# Designing a minibinder against a Sphingomonas phage tail assembly protein

This site on a Sphingomonas phage tail assembly protein posed a mixed chemical problem. Exposed hydrophobic side chains lay among serines, arginines and accessible backbone groups, so a binder had to cover a greasy surface without leaving its polar neighbours short of hydrogen-bond partners.

Target sequence: MSTEIKTIPLESPLKRDAGALEALSFRRPVSGDYRGLSIARLGQLDYDEVRKLLPRISMDGLIVEEVDRIDGADQLEICAELADFLSVKRRKADSPTT

Starting 69-residue minibinder: SRLEELLKELGLSSPLINFIEGFIEELKYESKHGHGHHKEDIKEAIENLAKELGNNEEIIKEIIKIIKQ

The two are predicted to dock like this:
């Protein structure tokens, strides 16, 4: 299976020393990315767990301090896409039950 | 499913149960299609999930059953 990457355009670009990121890219997590994290809290999109996971799967080299500076609206979109990573494998027949 | 019923009895919400089942399907997919030696990571992930769910033997058996399908 090829690495699946999701790119989320930012409404509020994330400032860095060399400029600003206008989008963030994350790869699909694998089992090793979850080391030390609570699956139940990630399933509830608990920020303390999400902020630990995002640097592990970032294609932009994000660090946790940068995650903390992402605008709230953009964080909601990122969380939606993170949750979608698991839903993509559940076949579309699972969608009608929500 | 039997796992869903067990998780409901623990008091977990339907969205959280759905997420946990998706995570288990991800581990199953990784087990079948992994490019490397993910066995230790998968085993640790199962053990950590089981611990969070109270180390219930019936839940553990159902998780392993799904992954081995």
């Amino acid at each position: 299976m090829s690495t699946e990457i999701k790119t989320i355009p930012l409404e509020s670009p994330l400032k860095r020393d060399a400029g600003a990121l206008e989008a963030l890219s994350f790869r699909r997590p694998v089992s090793g990315d979850y080391r030390g994290l609570s699956i139940a809290r990630l399933g509830q999109l608990d920020y303390d767990e999400v902020r630990k996971l995002l640097p592990r799967i970032s294609m932009d080299g994000l660090i946790v301090e940068e995650v903390d500076r992402i605008d709230g609206a953009d964080q909601l979109e990122i969380c939606a896409e993170l949750a979608d990573f698991l839903s993509v494998k559940r076949r579309k027949a699972d969608s009608p039950t929500t | 499913s039997r796992l869903e019923e067990l998780l409901k009895e623990l008091g977990l919400s339907s969205p959280l149960i759905n997420f946990i089942e998706g995570f288990i399907e991800e581990l199953k997919y990784e087990s079948k299609h992994g490019h490397g030696h993910h066995k230790e990571d998968i085993k640790e992930a199962i053990e950590n999930l089981a611990k969070e769910l109270g180390n219930n033997e019936e839940i553990i058996k159902e998780i392993i059953k799904i992954i081995k399908q």

All structures and outcomes described here were computed, and none was tested in the laboratory.

In the starting model, the binder's second helix laid Leu16, Phe19 and Phe23 across a patch that included target Tyr34, Ile39, Gly43 and Leu86, then continued past target Ser31. Its third helix presented acidic side chains to target Arg35 and Ser38. A script chose the replacements, and each variant was built from and compared with the reference, meaning the best design up to that point.

## The polar contacts around target Ser38, Ser31 and Arg35

E52Q, in the third helix, ranked worse than the starting design. Binder Glu52 had rested against target Ser38, hydrogen bonding to it and to the backbone of Ile39. Glutamine has similar reach but no charge, and its amide may have been a poorer partner for those donors. The variant could not be placed reliably on the target, so this remained an inference.

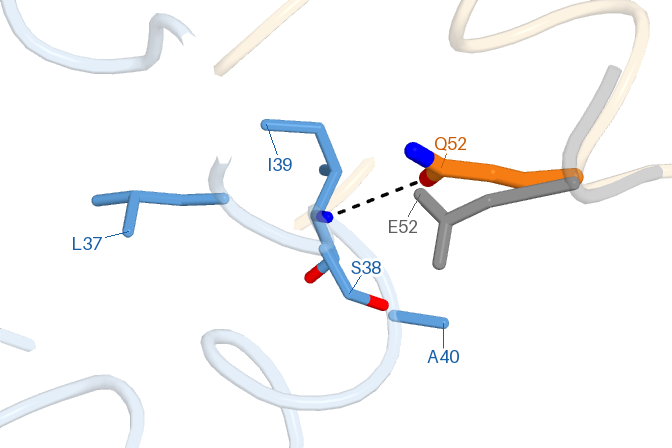
E52Q beside target Ser38, Ile39 and Ala40, with the old side chain in gray, the new one in orange and target residues in blue. Only one of the repeated predictions is pictured each time, with dashes for its possible hydrogen bonds; the text follows the consensus of the predictions, so the two can differ.

E26M+E30N, both in the second helix, also came out behind. Binder Glu26 had formed a salt bridge with target Arg28, while Glu30 had hydrogen bonded to the side chain and backbone of target Ser31. The shorter asparagine may have failed to reach Ser31, but no dependable complex emerged, and the effects of the two replacements could not be separated.

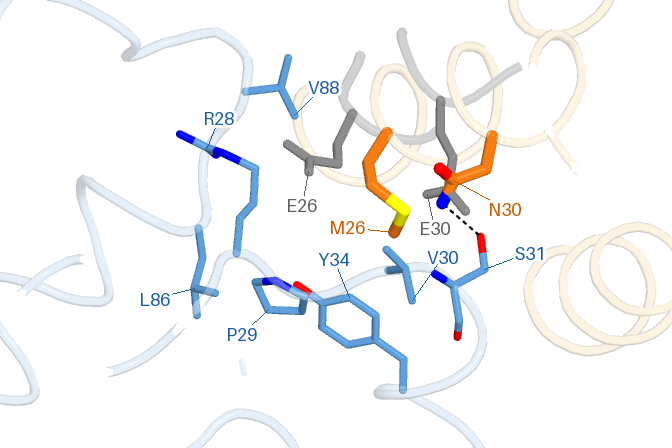
E26M+E30N near target Arg28, Val30, Ser31 and Tyr34.

L27K was expected to hurt considerably. Leu27, on the binder's second helix, had leaned against target Ser31, and the position of the lysine was uncertain. A charge in a partly enclosed space is costly, so it may have disturbed either the interface or the binder's own packing.

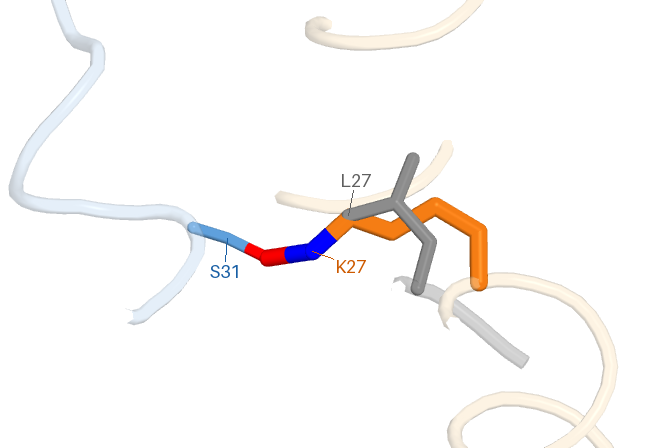
L27K next to target Ser31.

L27V+H35Y ranked worse. Valine kept binder position 27 hydrophobic, but it is shorter than leucine and less suited to a helix, which may have loosened the fit at target Ser31. His35, in a binder loop, had made no consistent target contact. With no trustworthy placement and neither replacement tested alone, the cause stayed open.

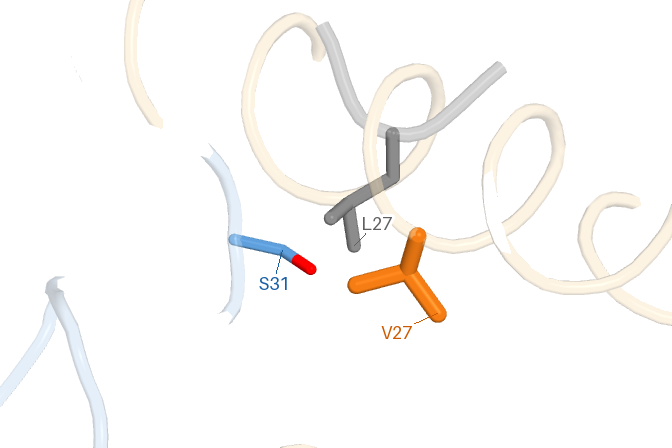
The L27V replacement next to target Ser31.

I42T+E44W, both in the third helix, fell behind as well, leaving the starting design as the reference. Binder Ile42 had only grazed target Ser31, whereas Glu44 had formed a salt bridge with target Arg35. Tryptophan could not preserve that charge pair, and threonine may have weakened the binder's hydrophobic packing. Either could have contributed, and the new contacts were unresolved.

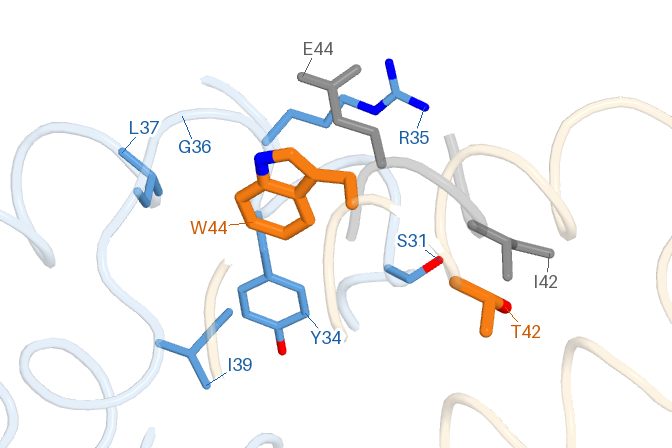
I42T+E44W with target Ser31, Tyr34, Arg35 and Ile39.

## The second helix against target Val30, Tyr34 and Ile39

E26L ranked far better and became the reference. Binder position 26 gave up its salt bridge with target Arg28, and the leucine settled against target Val30 and Tyr34. The binder also shifted: its Glu52 gained contact with target Ile39, while its Leu27 left target Ser31 and its Asp41 left target Gly32. Covering nonpolar surface was apparently worth more here than an exposed charge pair. Methionine, also hydrophobic, had been tried only alongside E30N, which may have masked a benefit.

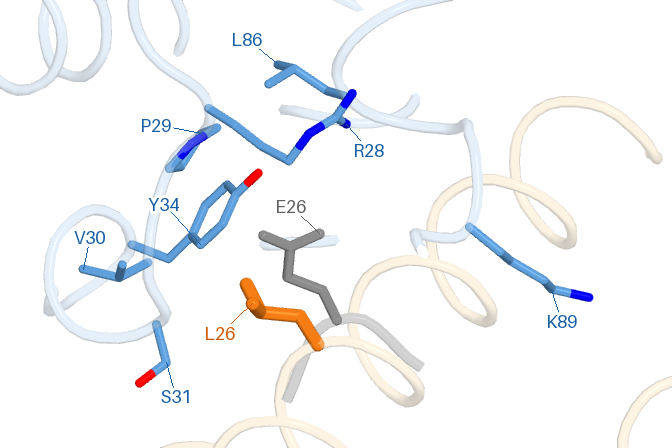
E26L among target Arg28, Val30, Tyr34 and Leu86.

F23H+E30Y came out far behind the new reference. Binder Phe23 had covered target Tyr34 and Ile39, and Glu30 had kept its hydrogen bonds to target Ser31. Histidine brought polarity to a hydrophobic contact, and tyrosine put a bulky ring where a carboxylate had fitted. Both were plausible causes, but the prediction gave no reliable arrangement and did not isolate either.

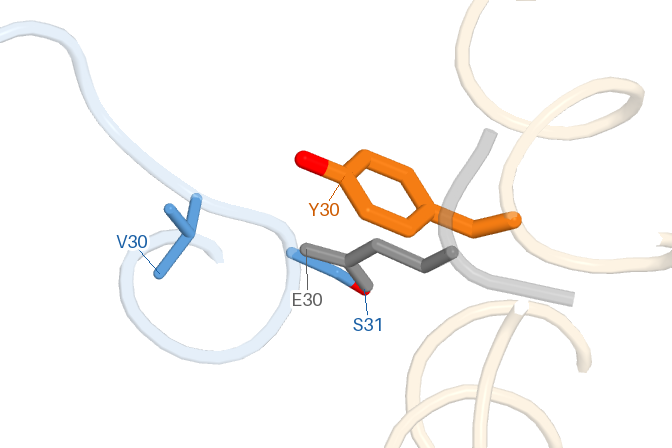
The E30Y replacement beside target Val30 and Ser31.

With F19G, the design ranked far worse. The ring of binder Phe19 had spanned target Ile39, Leu42, Gly43 and Leu86, and without it the binder found no well-defined position. Glycine removes the side chain and also tends to destabilize a helix, so both lost packing and added flexibility may have mattered.

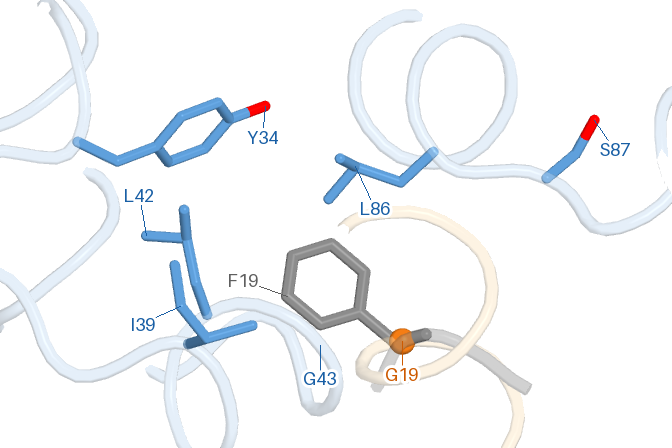
F19G facing target Ile39, Leu42, Gly43 and Leu86.

## The second helix along the target's C-terminal loop

L26V came out ahead and was carried forward. The smaller side chain at binder position 26 kept its contact with target Val30 but lost Tyr34. Elsewhere, binder Asn18 gained a backbone-to-backbone hydrogen bond with target Val88, binder Glu21 met that same valine, and binder Glu4 formed a salt bridge with target Arg90. A compact hydrophobic residue may have let the helix lie closer to this loop, trading some local packing for a broader interface.

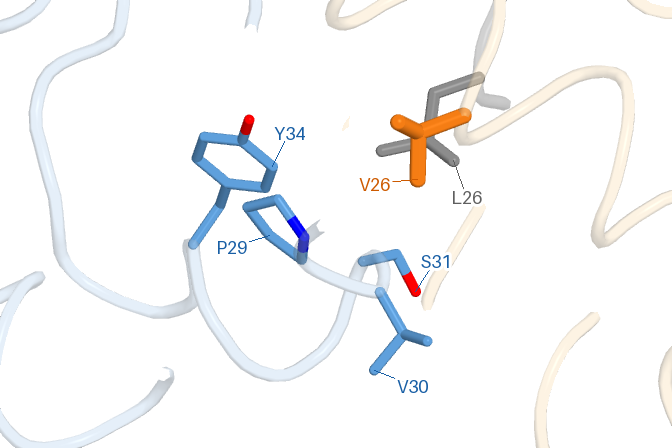
L26V with target Pro29, Val30, Ser31 and Tyr34.

G22A was expected to hurt. Binder Gly22 had only brushed target Leu86, Ser87 and Val88. The alanine touched target Ser87 and Lys89, and binder Glu21 formed a salt bridge with that lysine, but the recently gained contacts with target Val88 and Arg90 disappeared. Even a methyl group seemed enough to displace the loop from the more favorable arrangement.

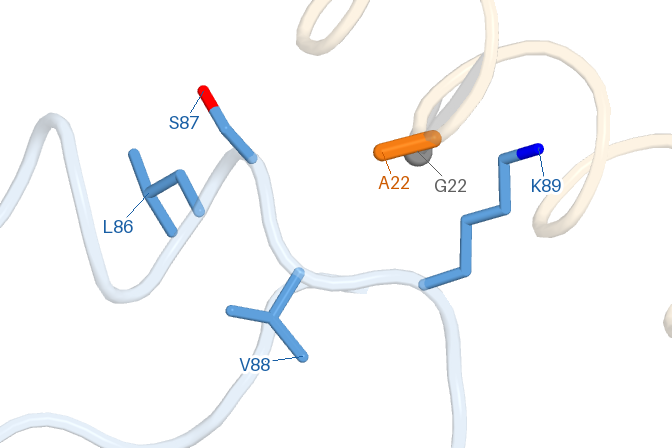
G22A against target Leu86, Ser87, Val88 and Lys89.

P15S left the ranking about level and was not adopted. Proline and serine at this position in the binder's second helix both made only glancing contact with target Ser87, consistent with a residue at the edge of the interface.

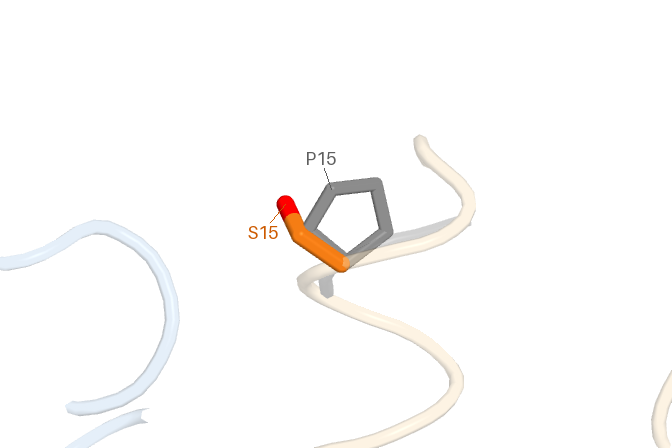
P15S, with no target residue close enough to be drawn.

## Both helices around target Ile39

F19A ranked far worse than the reference. Alanine favors a helix much more than glycine does, yet this variant too lacked a reliable placement. That suggested that, with the surrounding residues unchanged, the main cost was losing the contact between binder Phe19 and target Ile39, Leu42, Gly43 and Leu86.

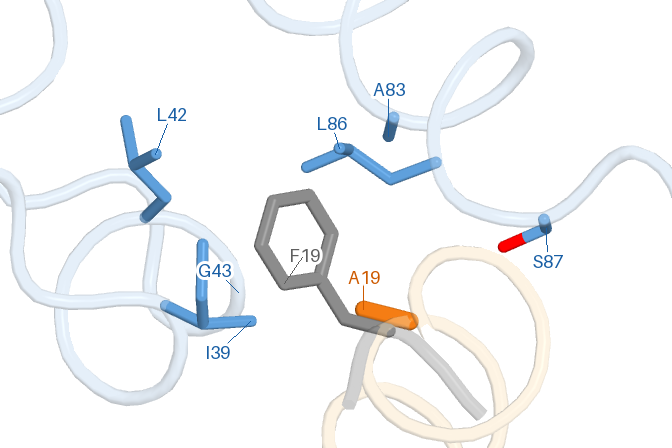
F19A facing target Ile39, Leu42, Gly43 and Leu86.

E52G came out far behind. In the reference, binder Glu52 hydrogen bonded to target Ser38 and to the backbone of Ile39 and Ala40, near the start of a target helix, where free backbone NH groups typically welcome a carboxylate. Glycine could offer none of this and may also have loosened the binder's third helix. Although the variant's contacts were uncertain, this result and E52Q together suggested that both reach and charge mattered.

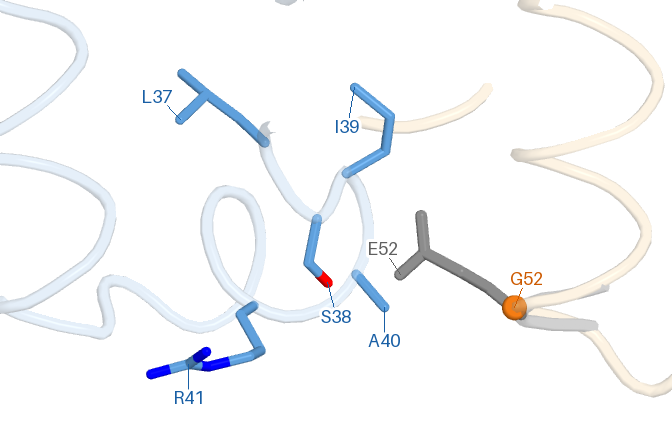
E52G, with the variant laid onto the earlier design's pose, near target Ser38, Ile39 and Ala40.

E30I+L49A was expected to hurt badly. Isoleucine could not reproduce the hydrogen bonds from binder Glu30 to target Ser31, and alanine shortened Leu49, which had reached from the third helix to target Ile39. No credible complex was obtained. Every variant that replaced Glu30 had fallen behind, but each carried another replacement, so the evidence for that residue was indirect.

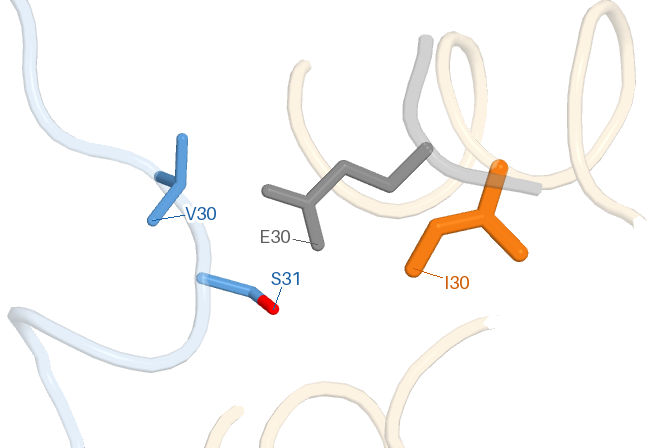
The E30I replacement, with the variant laid onto the earlier design's pose, beside target Val30 and Ser31.

N48E, in the third helix, ranked worse. Neither asparagine nor glutamate at binder position 48 made a persistent target contact, although the salt bridge between binder Glu4 and target Arg90 was lost elsewhere. The local contacts did not explain the result.

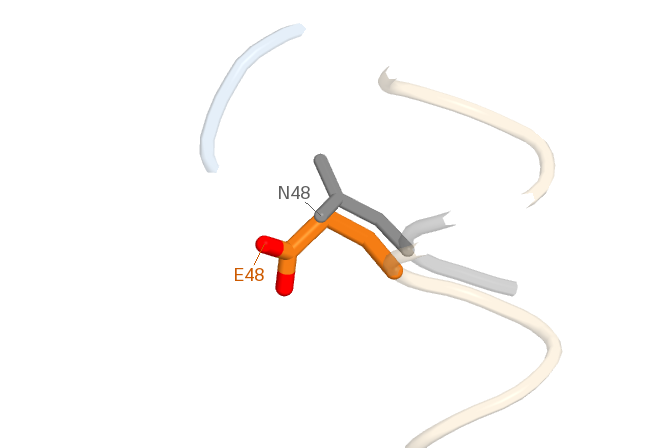
N48E, with no target residue near enough to be shown.

L16A+F19A ranked better and became the reference. Binder Ala16 retained the leucine's contacts with target Ala40 and Gln44 but lost Gly43, and Ala19 only skimmed target Ile39, Gly43 and Leu86. Other residues of the second helix gained contacts: Asn18 with target Ser87, Ile20 with target Ile39 and Phe23 with target Ser31. Binder Glu30 lost its contact with target Val30.

F19A alone had ranked far worse against the same reference, so its effect depended on position 16, about one helical turn away. Shrinking both side chains may have let the helix settle closer, whereas removing only the ring may have left a gap propped open by Leu16. L16A was never tried alone, so the gain belonged to the pair.

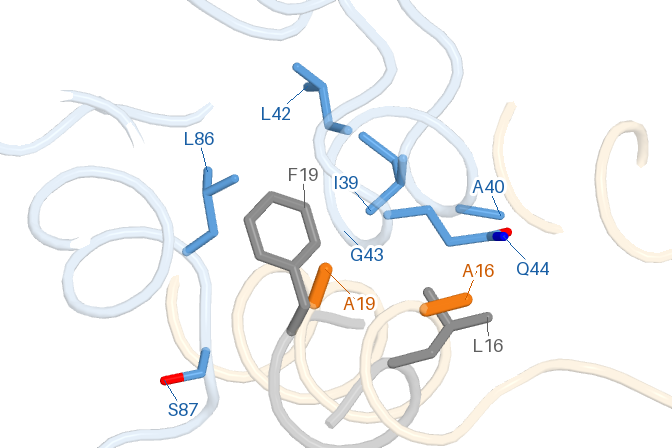
L16A+F19A with target Ile39, Ala40, Gly43, Gln44 and Leu86.

## The interface as a whole

The best design overall carried L16A+F19A+E26V. It ranked far better than the start, and its interface was predicted with confidence.

Final sequence: SRLEELLKELGLSSPAINAIEGFIEVLKYESKHGHGHHKEDIKEAIENLAKELGNNEEIIKEIIKIIKQ

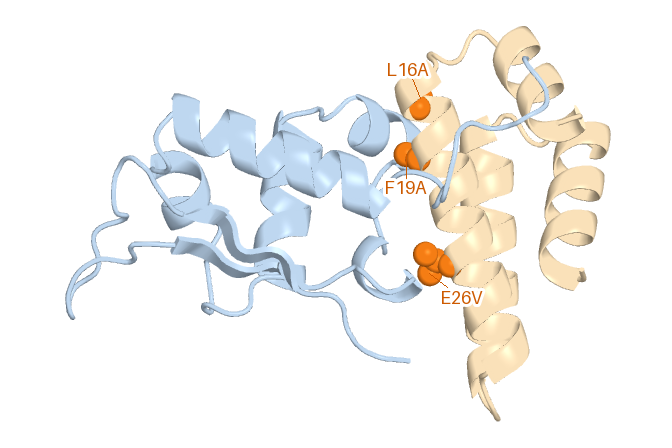
The whole final complex, with the target in pale blue, the binder in pale orange and side chains that differ from the start as orange spheres.

The predictions favored a close-fitting, largely nonpolar face on the binder's second helix. This meant a compact hydrophobic residue at position 26 against target Val30, glycine at 22 beside the target's loop, and alanines at 16 and 19 taken together. In that arrangement, binder Ile20 and Phe23 covered target Ile39, with Phe23 also reaching Tyr34. Binder Asn18 and Glu21 engaged target Val88, and Glu21 paired with target Arg90.

Around this face, the predictions favored keeping glutamates at binder position 52 for target Ser38 and the adjoining backbone, at 30 for target Ser31, and at 44 for target Arg35. Only Glu52 was supported by single replacements. They disfavored lysine at 27, glutamate at 48, added bulk at 22, and removing the Phe19 ring while Leu16 remained. Overall, the modelled fit of the whole helix appeared to matter more than how much surface any one side chain covered.